A binder at this site on dihydrodipicolinate reductase from Alphaproteobacteria faced two kinds of chemistry at once: aromatic and aliphatic side chains lay among positively charged arginines, on a surface built from strands and loops. The binder was a nanobody, and each trial altered the best design so far, called the parent. Structures and changes in binding alike were predicted by computation, and none was checked by experiment.

Target sequence: MKKFGFKFILFFLIASPIIASETTISERPDFENLVKDKKLERFLISLSVTSDGKIEGSAAGRDVSGDWNWIDGYFCRTLMWGERELKYNCQKVTFDGRRLRFISDRGAGQSASFALR

Starting nanobody: QVQLVESGGGLVQAGGSLRLSCAASGFTSSIIEVAWFRRAPGKEREFVAAIIGPNDKIFYTDSVKGRFTISRDHAKNTVSLQMNSLRPEDTAVYYCATVIDVDVDDYWGQGTRVTVSA

Backbone model:
Amino acid sequence: MKKFGFKFILFFLIASPIIASETTISERPDFENLVKDKKLERFLISLSVTSDGKIEGSAAGRDVSGDWNWIDGYFCRTLMWGERELKYNCQKVTFDGRRLRFISDRGAGQSASFALR
Amino acid sequence: QVQLVESGGGLVQAGGSLRLSCAASGFTSSIIEVAWFRRAPGKEREFVAAIIGPNDKIFYTDSVKGRFTISRDHAKNTVSLQMNSLRPEDTAVYYCATVIDVDVDDYWGQGTRVTVSA
Repeated sequence: MKKFGFKFILFFLIASPIIASETTISERPDFENLVKDKKLERFLISLSVTSDGKIEGSAAGRDVSGDWNWIDGYFCRTLMWGERELKYNCQKVTFDGRRLRFISDRGAGQSASFALR
Repeated sequence: QVQLVESGGGLVQAGGSLRLSCAASGFTSSIIEVAWFRRAPGKEREFVAAIIGPNDKIFYTDSVKGRFTISRDHAKNTVSLQMNSLRPEDTAVYYCATVIDVDVDDYWGQGTRVTVSA
């Protein structure tokens, strides 16, 4: 709520309780439509995820490259970050209307979110 | 649990020096990517410098090369940014941030203000 004293009652205005409701992206075509012609971005990181199964971009001054596939509702990928090879992982993907989130270990692990630009 | 705390900001004359420090605690990874960003009034955050990976590879934005030096003390889990030959255009709030991994959300400090007077 609030402080005082004047808006009552409604406004705050315009906002209902804003819940960043995340929807699980279960189908490959829905995922592809979200990332098509977009960059997945957060600070220091800009990635492209393309329909031909590639991940390309940069993170913290190093090149990122990898391959991805959609398997049983998960985004499964290989990833190189500079010379560092990240462990193969299948990630649960969610979307809150603004950011796409990838949750490692089929949803049980750590996660990162990216703005679509 | 994870914390980043910046210190060392202040007011300094052009040509002067400041040393910023970023203390990190609560990380479970033994390898921490740390970057400094800055935001001048009315502008977007911009990258300044980073120290990355187990080999402590270092990157700088062009406008600070030769003037700023980033370093890491693994024992204290701190990262420092030595800023020499400061210019008025270096005036900004400086943030340290960590990129643990491509797959892990970033953590940001609260920021420390640097003001460089002409």

Residues were numbered sequentially along each chain, not by an antibody scheme.

Trial 1 changed Asp105 to Thr in the binder's CDR3, and computed binding went down. The aspartate had formed a salt bridge with target Arg101, lain against Ala112 and hydrogen-bonded to the backbones of Ser111 and Ser113. The variant could not be placed reliably, but the missing negative charge was a plausible cause.

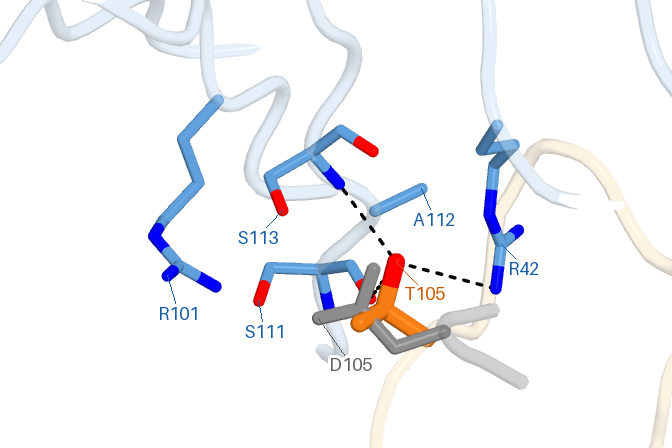
Asp105 to Thr, with the old side chain in gray, the new one in orange, and target Arg101, Ser111, Ala112 and Ser113 in blue. The close-ups each come from a single predicted structure, whose polar contacts are dashed; only those that persist from model to model count as bonds in the text.

In trial 2, binder Val104 to Ser gave a predicted loss. The valine had rested against target Gln110 while its backbone hydrogen-bonded to Arg42. No dependable structure emerged, though a small polar serine probably could not replace that packing.

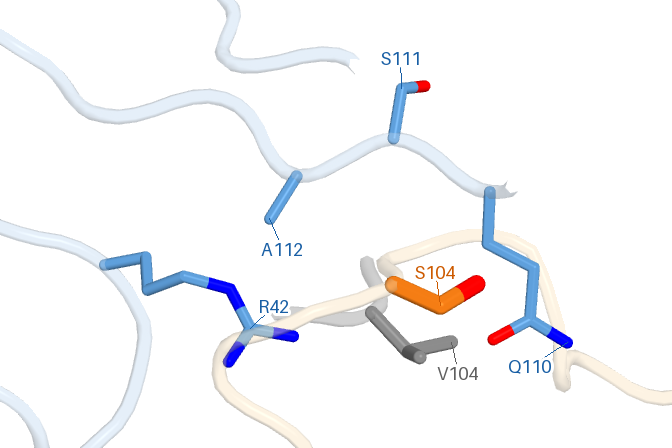
Val104 to Ser, near target Arg42 and Gln110.

Gly53 to Ile in CDR2, trial 3, left predicted binding about the same. Both residues only grazed target Arg62. Binder Glu33 picked up contacts with target Phe43 and Leu44 to no evident benefit, and the parent was retained.

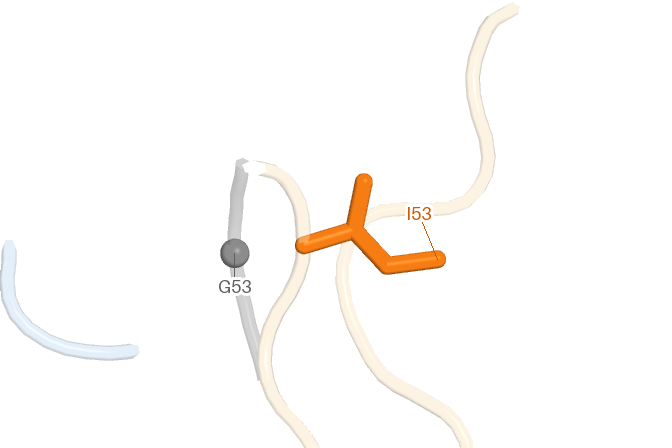
Gly53 to Ile, with the old binder laid onto the new pose and no target residue near enough to draw.

Trial 4, binder Val102 to Gly, underperformed in silico. Valine had packed against target Leu79 and Trp81, with a backbone hydrogen bond to Arg42. Glycine removed the side chain and may also have loosened CDR3, although the variant's placement was uncertain.

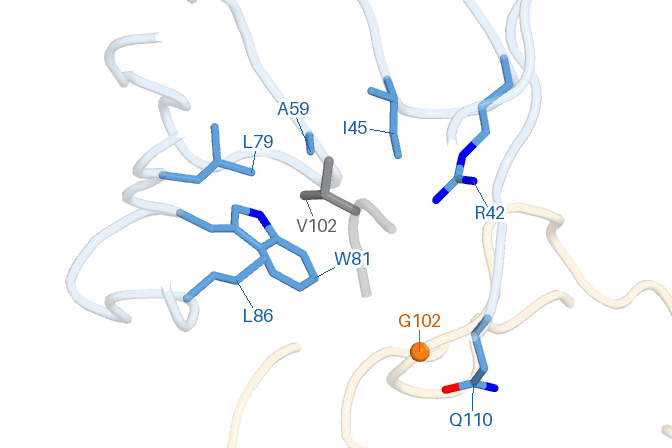
Val102 to Gly, laid onto the parent's pose beside target Arg42, Leu79 and Trp81.

Predicted binding was weaker with binder Asp101 to Pro in trial 5. The aspartate had paired with target Arg84 and hydrogen-bonded through its backbone to Arg42. Proline, lacking both a charge and a backbone NH, could have disrupted either interaction; no trustworthy model showed which.

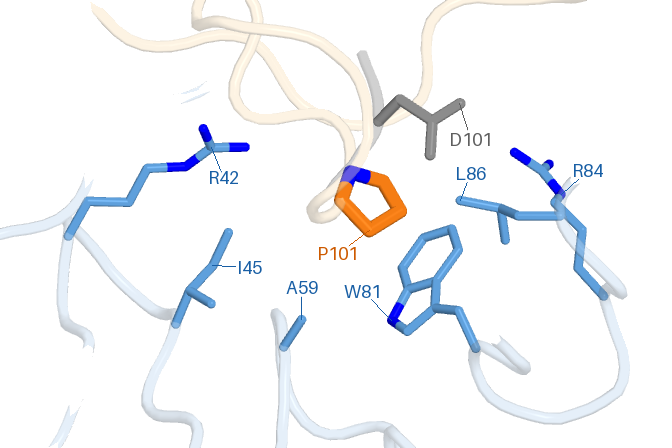
Asp101 to Pro, with target Arg42, Trp81, Arg84 and Leu86.

Trial 6 combined Val99 to Asp with Asp105 to His in CDR3, for a predicted loss. The first put a charge where valine had touched target Phe43, and the second removed the acidic partner of target Arg101. The complex was not modelled with confidence, and the two effects could not be separated.

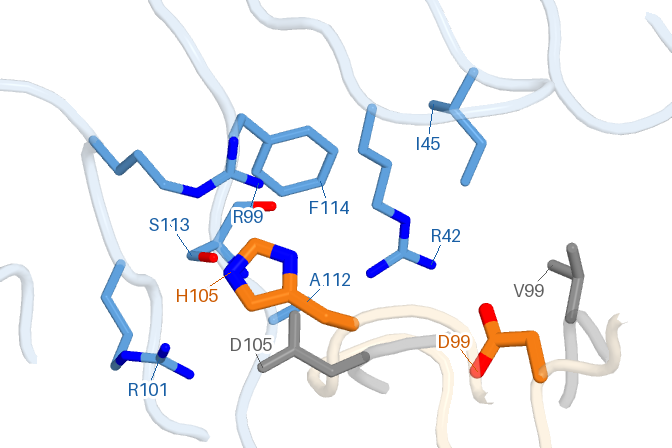
Val99 to Asp and Asp105 to His, laid onto the parent's pose near target Arg42, Ile45 and Arg101.

Trial 7 changed binder Asp106 to Ser, and computed binding went up. The aspartate had made a salt bridge with target Arg42 and leaned on Phe43, whereas serine hardly reached either. These contacts did not explain the gain. The variant became the parent.

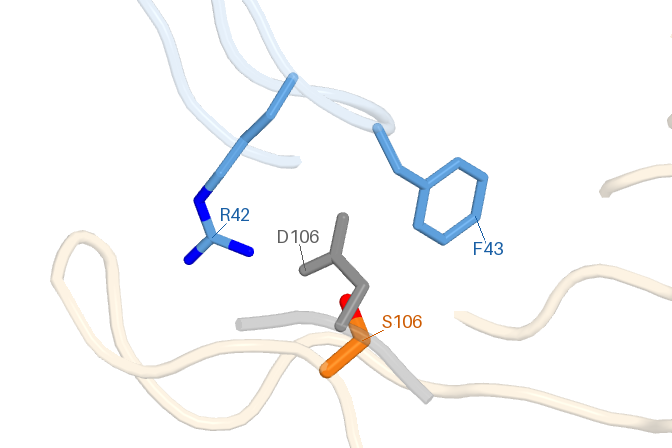
Asp106 to Ser, beside target Arg42 and Phe43.

In trial 8, Glu33 to Trp in CDR1 outperformed the parent in silico. In that parent, glutamate had touched target Ala60 and paired with Arg62. Tryptophan instead spread across target Phe43, Leu44, Ile45, Ala59, Ala60 and Trp81, suggesting that covering this nonpolar patch was worth more than the salt bridge. Binder Ile32 also reached target Trp81, while binder Ile52 and Val99 left target Leu44. Trp33 was carried forward.

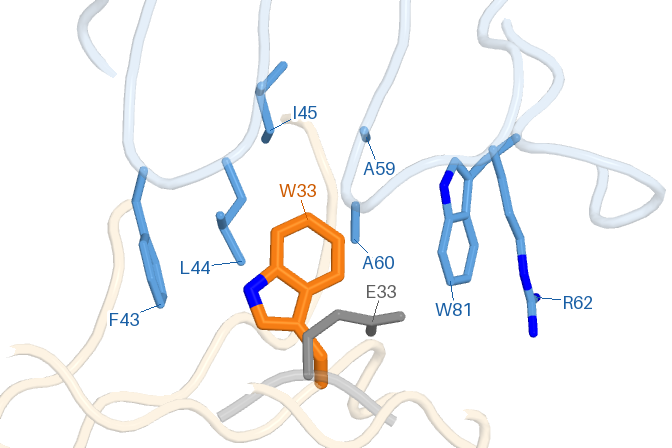
Glu33 to Trp, among target Phe43, Leu44, Ala60, Arg62 and Trp81.

Binder Val104 to Leu, trial 9, was predicted to diminish binding sharply. No reliable structure showed what became of valine's contacts with target Gln110 and Arg42. Since both serine and the larger, still nonpolar leucine fared worse, the position seemed to need valine's compact, beta-branched shape.

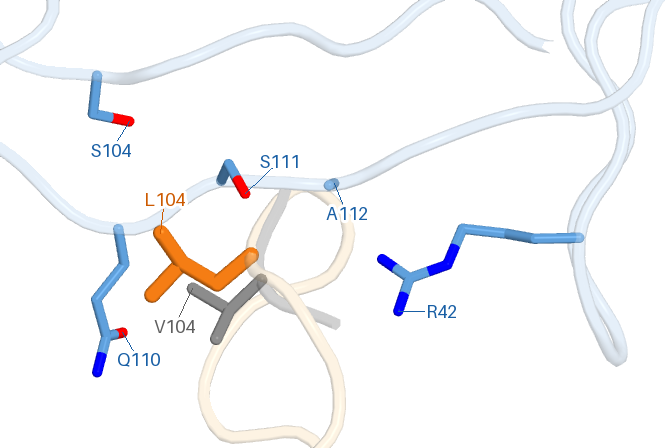
Val104 to Leu, with target Arg42, Ser104 and Gln110.

Trial 10, Pro54 to Trp in CDR2, gave a large predicted gain. Proline had made no consistent contact, but tryptophan lay against target Arg62 and Trp81 and hydrogen-bonded to the backbone of Ala60. An indole can pack with both guanidinium groups and aromatic rings, which probably suited this spot. The binder also shifted: its Ser30 gained a hydrogen bond to target Arg84, and its Trp33 traded packing against target Ile45 and Ala60 for a hydrogen bond to the Phe43 backbone. This variant became the parent.

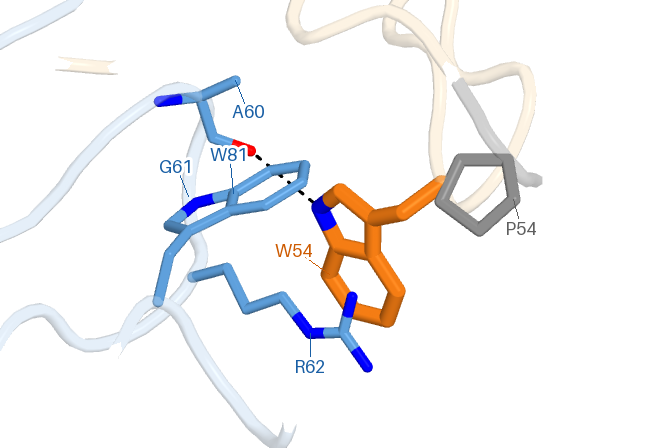
Pro54 to Trp, with the old binder laid onto the new pose beside target Ala60, Gly61, Arg62 and Trp81.

With binder Val99 to Tyr and Asp105 to Tyr in trial 11, computed binding went down steeply. Valine had only brushed target Arg42 and Ile45, while aspartate had still paired with target Arg101. Added bulk or lost charge could have been responsible, but the variant had no dependable placement and neither replacement was isolated.

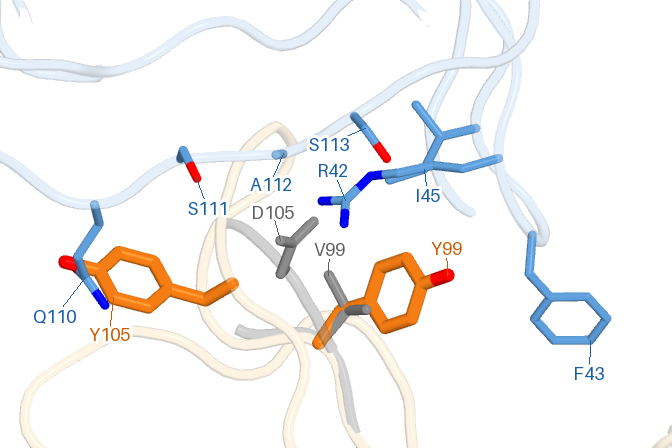
Val99 to Tyr and Asp105 to Tyr, laid onto the parent's pose near target Arg42, Phe43, Ile45 and Ser111.

Trial 12, binder Val99 to Ile, underperformed in silico. Isoleucine made fuller contact with target Arg42 than valine had, and binder Val102 gained a contact with target Ile45. The added contacts left the loss unexplained.

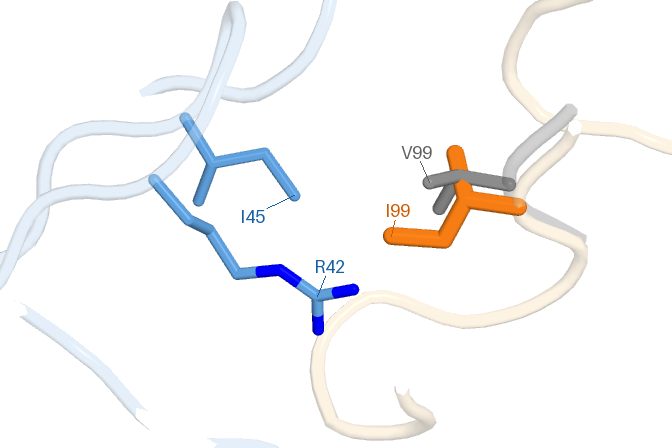
Val99 to Ile, next to target Arg42 and Ile45.

Trial 13 paired Val102 to Ile with Ser106 to Asp in CDR3, and predicted binding was stronger. Isoleucine kept valine's backbone hydrogen bond to target Arg42 and its contact with Trp81, and extended to Ala59 and Val64, perhaps filling the nonpolar space better. Aspartate restored the salt bridge with target Arg42, while hydrogen bonds to target Arg84 and Gln91 disappeared elsewhere. Neither replacement could be credited alone, especially as serine had been preferred in trial 7. Both were carried forward.

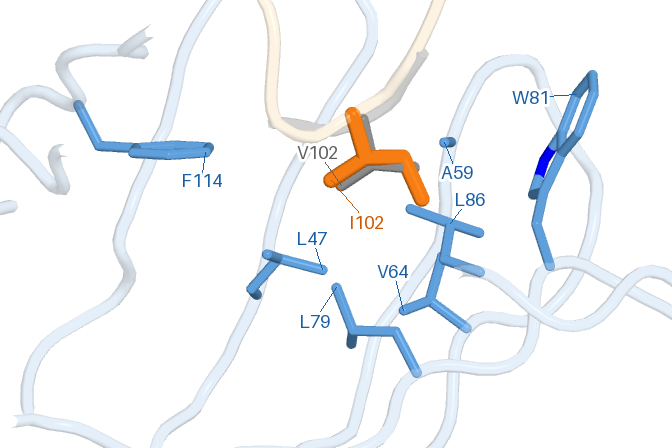
Val102 to Ile, among target Ala59, Val64, Leu79 and Trp81.

Binder Asp103 to Leu brought a large predicted loss in trial 14. Leucine exchanged the salt bridge with target Arg77 for packing against target Arg77, Leu79, Phe102 and Phe114, plus a backbone hydrogen bond to Gln91. The binder moved, and its Asp101 switched from target Arg84 to Arg77. The extra nonpolar contact apparently could not make up for having one acid where two arginines needed partners.

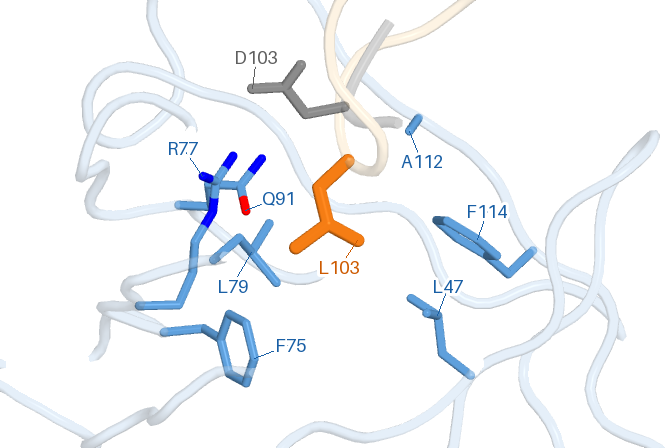
Asp103 to Leu, with target Arg77, Leu79, Gln91 and Phe114.

In trial 15, binder Asp105 to Leu made predicted binding far weaker. Leucine rested on target Gln110, giving up the salt bridge with Arg101 and the hydrogen bonds to Ser111 and Ser113. Binder Asp101 also parted from target Arg84. As with threonine, loss of the aspartate's polar network was the likely cause.

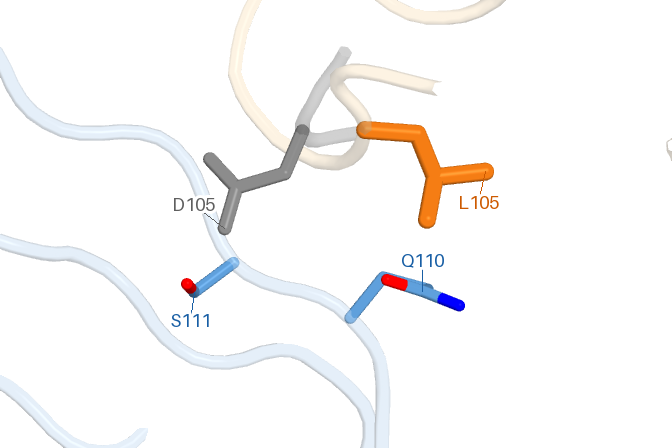
Asp105 to Leu, with the old binder laid onto the new pose beside target Gln110 and Ser111.

Ile52 to Glu in CDR2, trial 16, was predicted to diminish binding greatly. Isoleucine had sat against target Ala60, whereas glutamate formed a salt bridge with Arg62 and touched Trp81. Binder Trp33 and Trp54 both lost their hydrogen bonds to the target backbone, and Trp54 came away from Arg62, so the new ion pair may have formed at their expense.

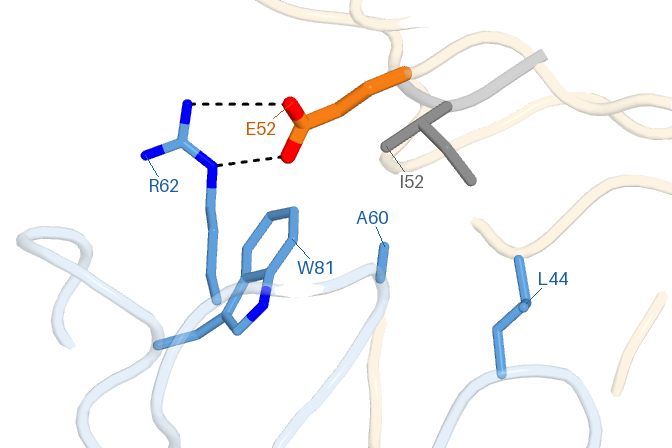
Ile52 to Glu, near target Leu44, Ala60, Arg62 and Trp81.

Trial 17 changed Ile32 to Asn in CDR1, and computed binding went far down. Both residues touched target Trp81, but a polar amide was probably a poorer partner for the ring. Binder Trp33 gained packing, yet it and Trp54 again lost their hydrogen bonds to the target backbone. The parent was retained.

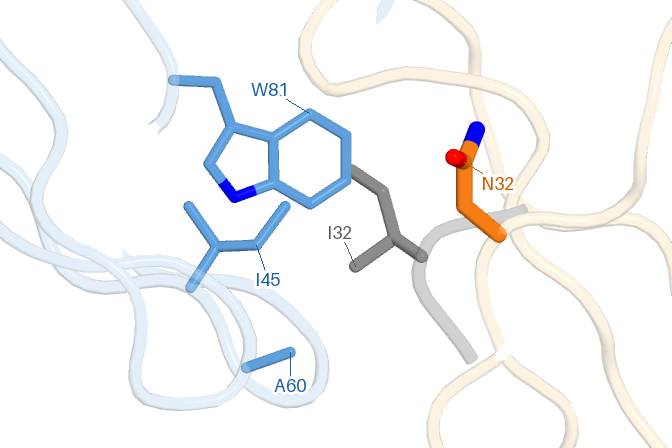
Ile32 to Asn, with target Ile45, Ala60 and Trp81.

The best design overall came from trial 13 and far outperformed the start in silico, with a confidently modelled interface. It carried Glu33 to Trp, Pro54 to Trp and Val102 to Ile, position 106 having returned to aspartate.

Final nanobody: QVQLVESGGGLVQAGGSLRLSCAASGFTSSIIWVAWFRRAPGKEREFVAAIIGWNDKIFYTDSVKGRFTISRDHAKNTVSLQMNSLRPEDTAVYYCATVIDIDVDDYWGQGTRVTVSA

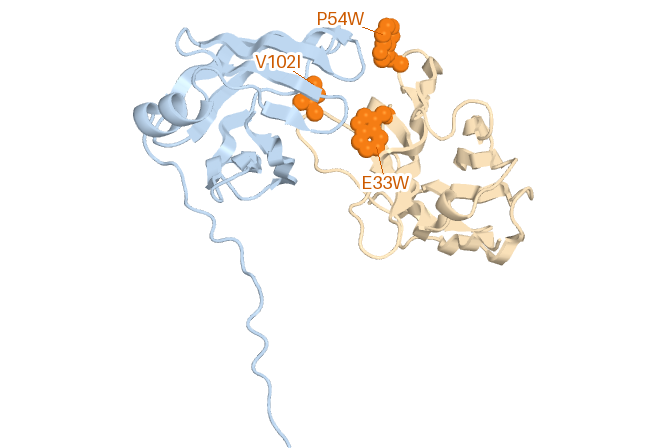
The whole final complex, with the target in pale blue, the binder in pale orange and the side chains that differ from the start as orange spheres.

Against this target, the predictions favored nonpolar side chains in CDR1 and CDR2. These were tryptophan at binder position 33 against target Phe43 and Leu44, tryptophan at 54 against target Arg62 and Trp81, and isoleucines beside them at 32 and 52. Each tryptophan also hydrogen-bonded to the target backbone, and framework Phe37 and Phe47 helped cover target Phe43.

In CDR3, they favored alternating acidic and branched aliphatic residues: aspartates at 101, 103 and 105 facing target Arg84, Arg77 and Arg101 respectively, with isoleucine or valine at 102 and valine at 99 and 104. The case for an acid at 106 was mixed. The predictions argued against removing those three aspartates, enlarging 99 or 104, shrinking 102 or 104, and making 32 or 52 polar, even where a replacement offered more packing or a new salt bridge.